# Substitutions in a nanobody against a bacterial DUF1330 protein

Our starting design is a 116-residue nanobody, modelled with its three CDR loops and part of its framework against a largely helical patch of a bacterial DUF1330 domain-containing protein.

The target sequence: MAFEMLIGIEVSDEQGYRQYREAMMPILKSYGGKFGYDFVVSEVLKSQTPEAINRVFTLIFPDEKTKEAFFTDAEYAKVKERHFKPSVSSVTRISEFTS

The starting nanobody: QVQLVESGGGLVQPRGSLRLSCAASGFTEEILAMSWYRQAPGKEREMVSTILLKPKRENYSDSVKGRFTISRDNAKNTVYLHMNSLKPEDTAVYYCNADVPGREPWGQGTQVTVSS

Computed backbone of the complex, before any changes:
Amino acid sequence: MAFEMLIGIEVSDEQGYRQYREAMMPILKSYGGKFGYDFVVSEVLKSQTPEAINRVFTLIFPDEKTKEAFFTDAEYAKVKERHFKPSVSSVTRISEFTS
Amino acid sequence: QVQLVESGGGLVQPRGSLRLSCAASGFTEEILAMSWYRQAPGKEREMVSTILLKPKRENYSDSVKGRFTISRDNAKNTVYLHMNSLKPEDTAVYYCNADVPGREPWGQGTQVTVSS
């Protein structure tokens, strides 16, 4: 049973976010992770939270233990500080589920 | 033209060993990582092992830890998968994959069959 996260974010710097995706992808894949869906949001019609969302995606992991390991990886942490944090102004965790 | 070519597959007995090779050619971009995946009949393709190049680091799936070793010959742009203590469950087509900026090329695959 795979573990999947549905995430909305507000990208404030498209170039920096692209750099984040390029740098994080090899690390994500080394844990067996992948993206399932990846959308640019044209309009938010309803949201339970006040933060803006202009990108929505899912991340899929073999299990929750592997997801935890990825998000605590030291090299991922460096990539997040260098590229994600300056380029993303908010993160909304919409849902998590097993699939 | 970018190419990944796997070799070294074959038929092997349980508890046997095998070395797979993946030769990379035609890359003008910096390769960020190289990986081995496998796909058994009726199953999804799964990650087996990845070698990250900056920093240099190797990762393995839980099903192969302690039995398989990934390594790279930088001079030849070739990645190896040293498979030891092989089990029938390791039977699959093994694929090489590379991460380069903007692209994720795949090889054609090599069959590994573990049977008595």

Numbering runs sequentially along each chain, without an antibody scheme. Every structure and binding effect we discuss is inferred by computation, not observed in an experiment.

Let's look at how the design sits. Binder L32 and L52 rest on target P26. Target K29 forms salt bridges with binder D99 and E104, a hydrogen bond with N97, and a contact with framework Y37. Binder T50 and N59 meet target S30, with N59 hydrogen-bonding to it. Further out, binder M47 touches target G32, P55 touches target E75, and R57 pairs with target D73.

We compare each variant with the incumbent, the best design so far.

## G102D

G102D, in CDR3, decreases predicted affinity, so we keep the starting design. The glycine only grazes target E22, and the variant cannot be placed reliably on the target. Charge repulsion or lost loop flexibility could contribute, but we have no contacts to confirm either.

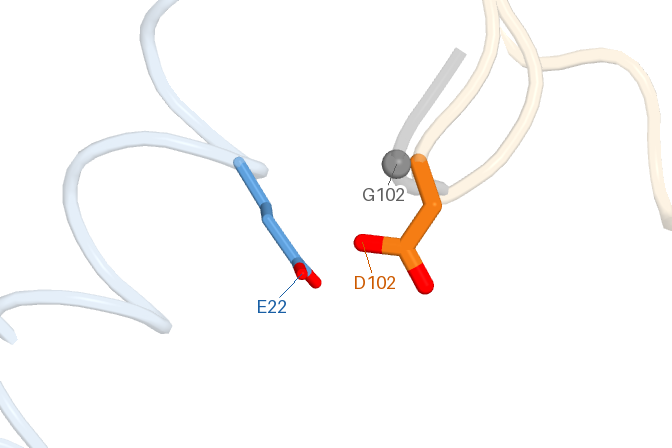
G102D near target E22, with the old side chain in gray, the new one in orange and target residues in blue. Here and below, any dashes link polar atoms that lie close in one sampled model; the description keeps to bonds found in a majority of the models.

## N59L

The CDR2 substitution N59L gives a poorer predicted binder and is dropped. Asparagine lies against target S30 and hydrogen-bonds to it, while the leucine variant has no dependable pose. Leucine is similar in size but nonpolar, which suggests that this spot prefers a polar group.

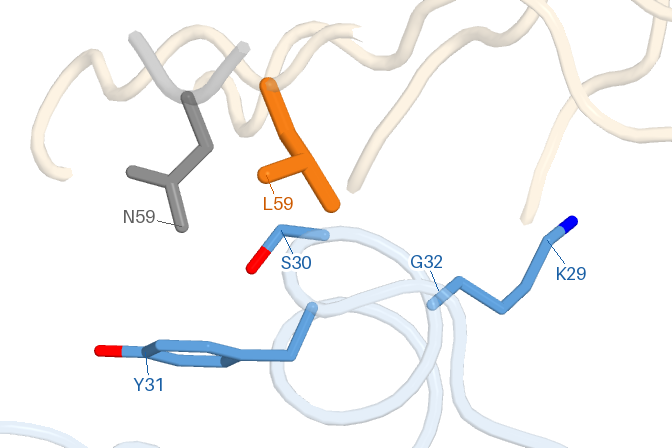
N59L beside target K29, S30, Y31 and G32.

## L52E and G102Q

Together, L52E and G102Q are predicted to be deleterious, and neither is kept. Binder L52 had covered target P26, and G102 had brushed target E22; now the pose is uncertain. A carboxylate is an unlikely partner for a proline ring, but we cannot separate the two substitutions.

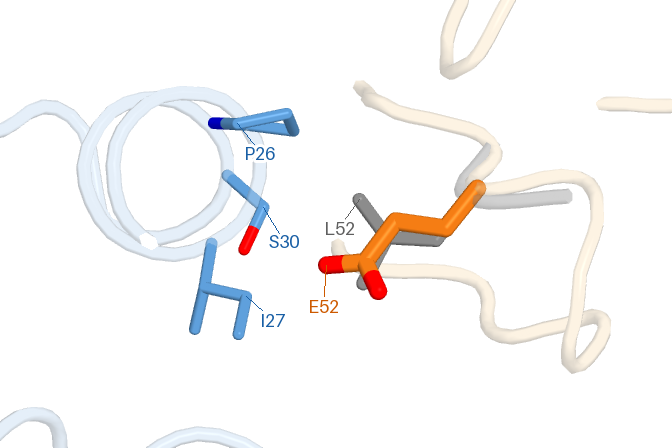
L52E with target P26, I27 and S30, the variant laid onto the earlier design's pose.

## M34Y

With M34Y, in CDR1, predicted affinity increases, and this variant becomes the incumbent. Neither methionine nor tyrosine makes a lasting contact with the target, and the hydrogen bond from binder N59 to target S30 disappears. The contacts do not explain the gain, though an indirect effect on the nanobody's loops is possible.

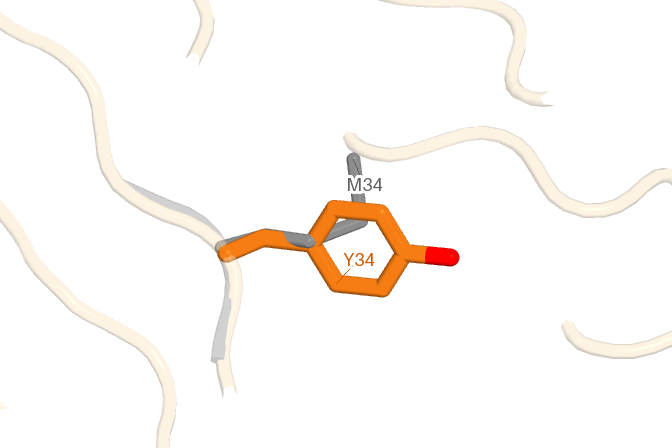
M34Y, with no target residue near enough to draw.

## L52R

L52R makes a much poorer predicted binder, so the leucine stays. Its contact with target P26 gives way to a complex that cannot be modelled with confidence. A long, charged side chain is plausibly a bad match for this small nonpolar surface.

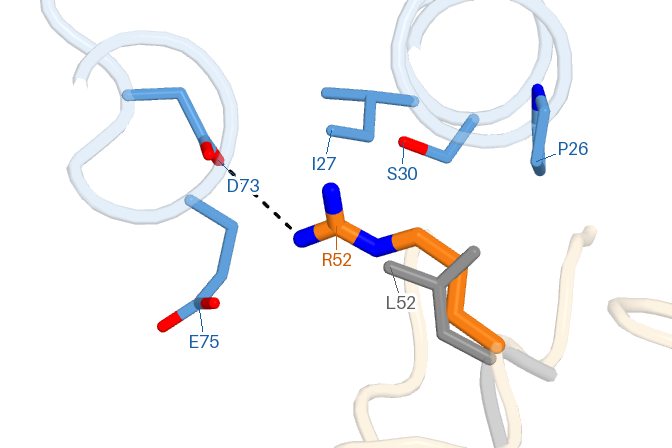
L52R among target P26, I27, S30, D73 and E75.

## N59R

N59R is predicted to be beneficial, and it joins Y34 in the incumbent. Here the asparagine merely touches target S30. Arginine keeps that contact, hydrogen-bonds to the S30 backbone and reaches target Y31, while binder L52 picks up target I27. Length combined with a polar tip probably suits this end of the helix, where backbone carbonyls tend to be exposed.

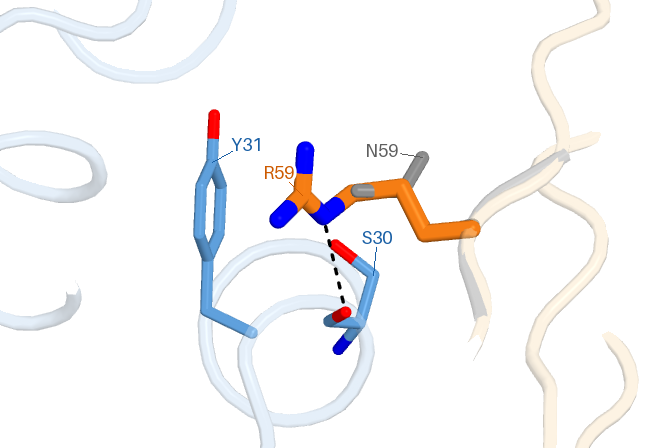
N59R next to target S30 and Y31.

## A33V

Predicted affinity decreases with A33V in CDR1, and the incumbent stands. Alanine hardly reaches target P26, whereas valine meets P26, K29 and S30. Binder T50 gains a hydrogen bond to the S30 backbone, and L52 also reaches S30.

But the framework gives up contacts: binder Y37 with target K29, M47 with target S30, and the salt bridge from E44 to target K34. The added bulk seems to shift the binder, so a local gain comes at a cost elsewhere.

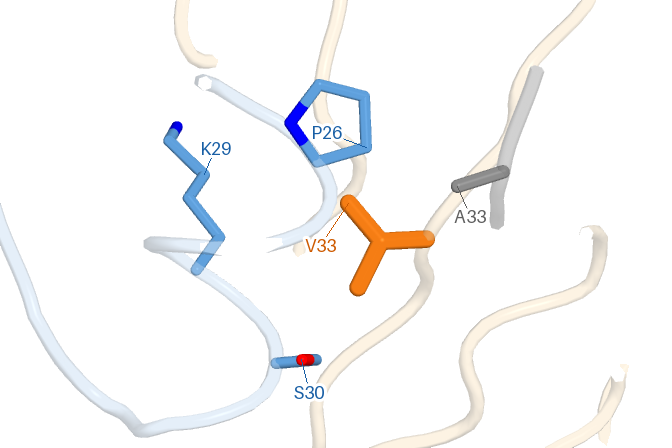
A33V facing target P26, K29 and S30.

## A33V and D99Y

A33V combined with D99Y, in CDR3, gives a better predicted binder, and both enter the incumbent. Valine extends alanine's slight contact to rest against target P26 and K29. Binder T50 again gains its backbone hydrogen bond, and the same framework contacts go. Tyrosine gives up aspartate's salt bridge to target K29, but still covers P26 and K29 and adds M25.

Since A33V alone decreases predicted affinity, D99Y makes the difference in this background. Its ring probably suits the nonpolar surface formed by methionine, proline and the lysine's hydrocarbon stem, while binder E104 still pairs with the lysine's charge. We do not know how D99Y would fare alone.

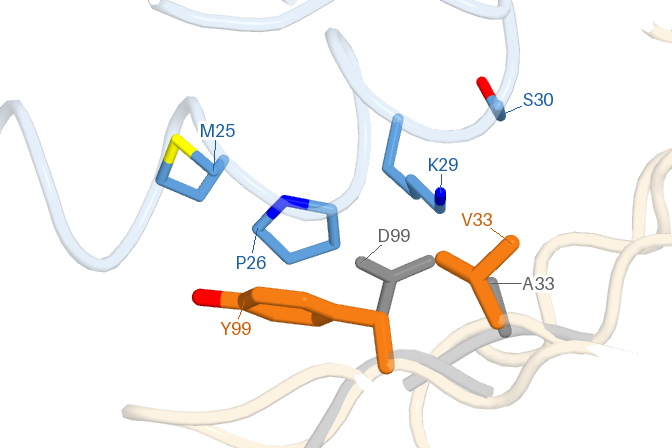
D99Y and A33V with target M25, P26, K29 and S30, the old binder laid onto the new pose.

## L52F

L52F sharply decreases predicted affinity and is set aside. Leucine now touches target P26 and S30, and phenylalanine keeps both and adds I27. The contacts alone do not account for the drop. Perhaps the rigid ring fits poorly, which would mean that shape matters here as well as nonpolar character.

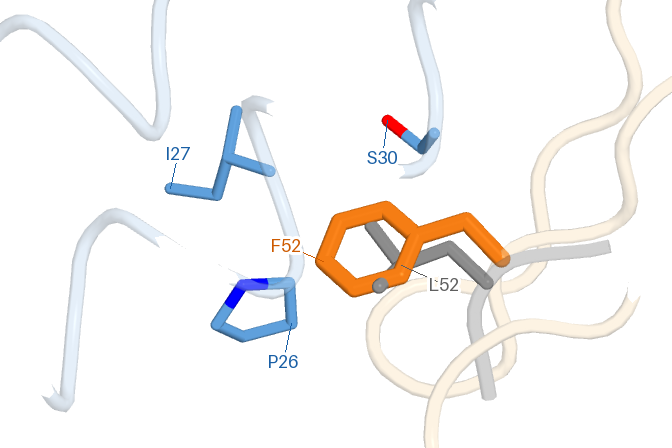
L52F against target P26, I27 and S30.

## L32I

The CDR1 substitution L32I is predicted to be deleterious, so we retain leucine. Both isomers touch target P26, but binder Y99 loses contact with target K29. Moving the branch closer to the backbone may disturb how the neighboring loops sit.

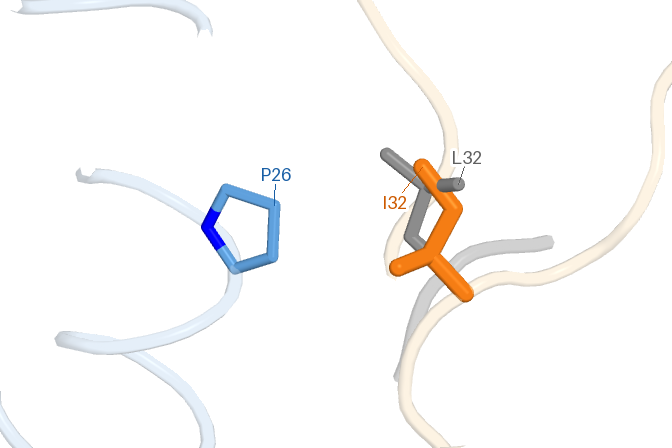
L32I beside target P26.

## K56N and G102D

K56N with G102D leaves predicted affinity about the same, and the incumbent is unchanged. Neither position holds a steady target contact before or after. Binder G102 no longer grazes target E22 in this incumbent, which may be why aspartate is tolerated now, although K56N could mask a cost.

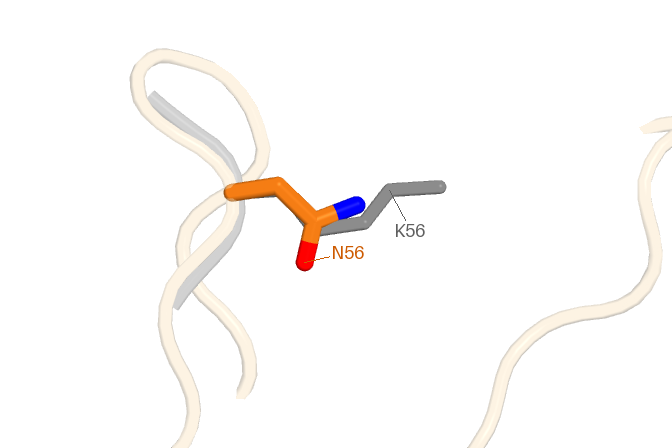
K56N, with no target residue within drawing range.

## R103E

R103E, in CDR3, is predicted to be neutral and is not adopted. Neither side chain engages the target consistently, which probably explains why even a charge reversal matters so little.

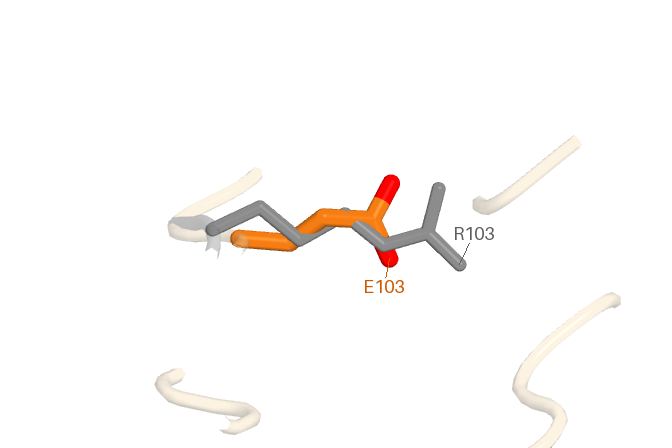
R103E, with no target residue close enough to show.

## L32S and R59T

Pairing L32S with R59T yields a far poorer predicted binder, and we discard both. Serine still touches target P26, though with less nonpolar surface than leucine. Threonine hydrogen-bonds to the target S30 backbone but lacks arginine's contact with Y31. Both side chains shrink, and either could be responsible.

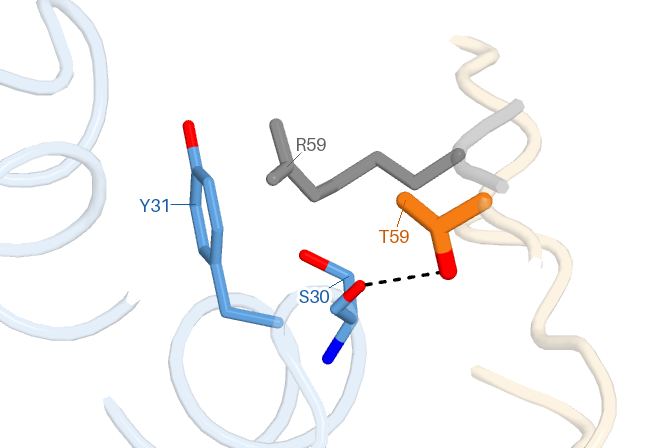
R59T near target S30 and Y31.

## R57K

Predicted affinity is essentially unchanged by R57K in CDR2, so arginine stays. Lysine does not maintain the salt bridge to target D73. Instead, binder R59 takes it over and hydrogen-bonds to target S30 and Y31, which may offset the loss.

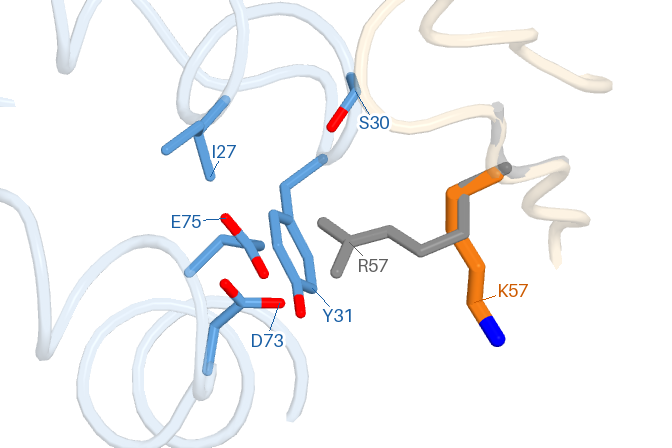
R57K among target I27, S30, Y31, D73 and E75.

## R59W and N97F

R59W together with N97F is predicted to be strongly deleterious, and neither is carried forward. Tryptophan loses arginine's contact with target Y31 and only skims S30. Phenylalanine loses asparagine's hydrogen bond to target K29 and scarcely touches it. Binder T50 also loses its hydrogen bond to the S30 backbone.

Binder M47 gains target Y31 and G32, and R57 hydrogen-bonds to S30, but apparently this is not enough. Bulky rings may be poor replacements for these polar groups, though we cannot divide the blame.

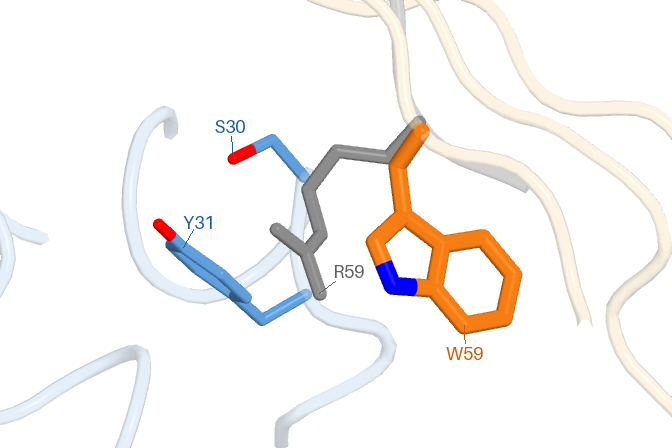
R59W beside target S30 and Y31.

## V33I

With V33I, predicted affinity decreases steeply, and valine remains. Isoleucine keeps target P26 and K29 and adds S30. Binder M47 gains target G32, and R59 touches S30 and hydrogen-bonds to its backbone. These gains do not explain the result. Since the step from alanine to valine was also unfavorable on its own, room here may be limited.

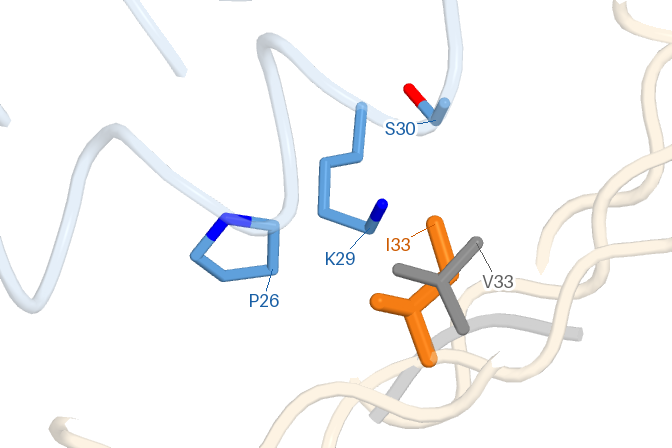
V33I against target P26, K29 and S30.

## R57L

R57L is a poorer predicted binder, and the incumbent holds. Leucine loses the salt bridge to target D73 and makes no lasting contact. Binder R59 again takes over D73 and hydrogen-bonds to Y31, though not to S30. Since lysine is tolerated without the bridge, a positive charge near the acidic D73 and E75 may matter more than the particular pairing.

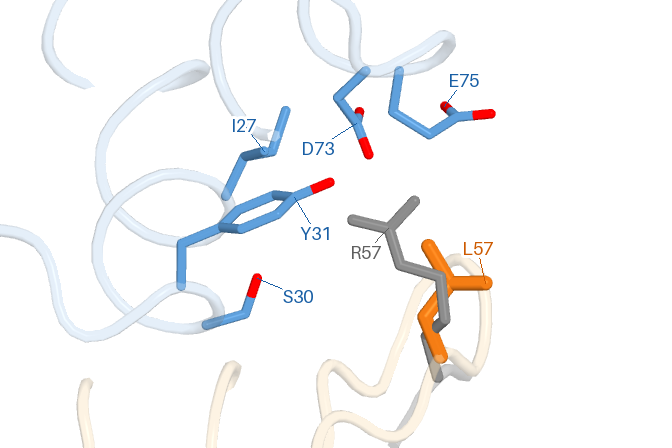
R57L with target I27, S30, Y31, D73 and E75.

## Y99L

Y99L makes little difference to predicted affinity, so we keep tyrosine. Leucine covers the same target residues, M25, P26 and K29. Binder M47 gains target G32, while E104 no longer lies against the K29 side chain. This suggests that the position needs nonpolar bulk, which need not be aromatic.

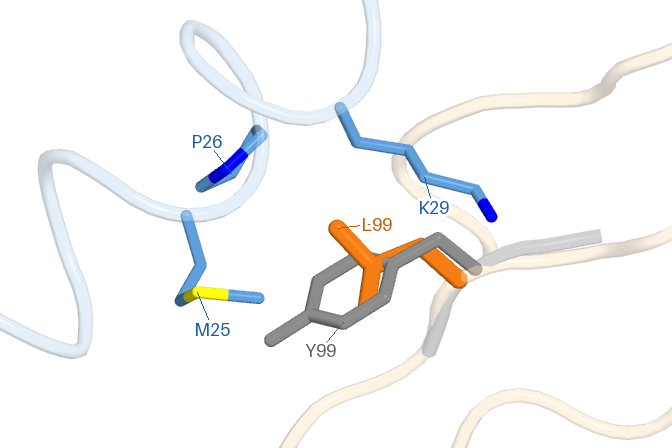
Y99L over target M25, P26 and K29.

## The resulting design and the target's preferences

The best design carries A33V, M34Y, N59R and D99Y. It is a far better predicted binder than the start, and its interface is modelled with confidence.

Its sequence: QVQLVESGGGLVQPRGSLRLSCAASGFTEEILVYSWYRQAPGKEREMVSTILLKPKRERYSDSVKGRFTISRDNAKNTVYLHMNSLKPEDTAVYYCNAYVPGREPWGQGTQVTVSS

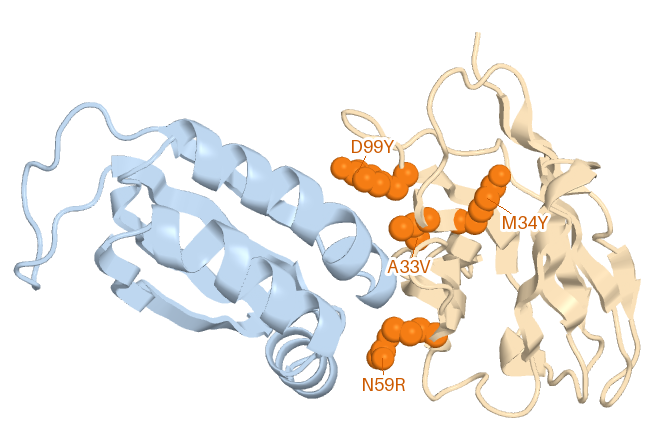
The whole final complex, with the target in pale blue, the binder in pale orange and side chains that differ from the start as orange spheres.

So what does this target want? The predictions favor closely fitted nonpolar side chains around target M25, P26 and the stem of K29. That means leucine at binder positions 32 and 52, and tyrosine or leucine at 99. Valine at 33 is supported only alongside the change at 99. Tyrosine at 34 is favored too, without any steady target contact.

Around that patch, the modelled interface is polar. Binder N97 and E104 engage target K29, T50 hydrogen-bonds to the target S30 backbone, and D62 pairs with target K65, although none of these was substituted on its own. The predictions favor arginine at binder position 59, reaching target Y31, and a positive residue at 57, near target D73. Positions 56 and 103 appear more forgiving.

The predictions argue against charge or an aromatic ring at binder position 52, isoleucine at 32 or 33, and leucine at 57 or 59. Above all, they favor fit over added bulk, since several variants that touch more of the target are poorer predicted binders.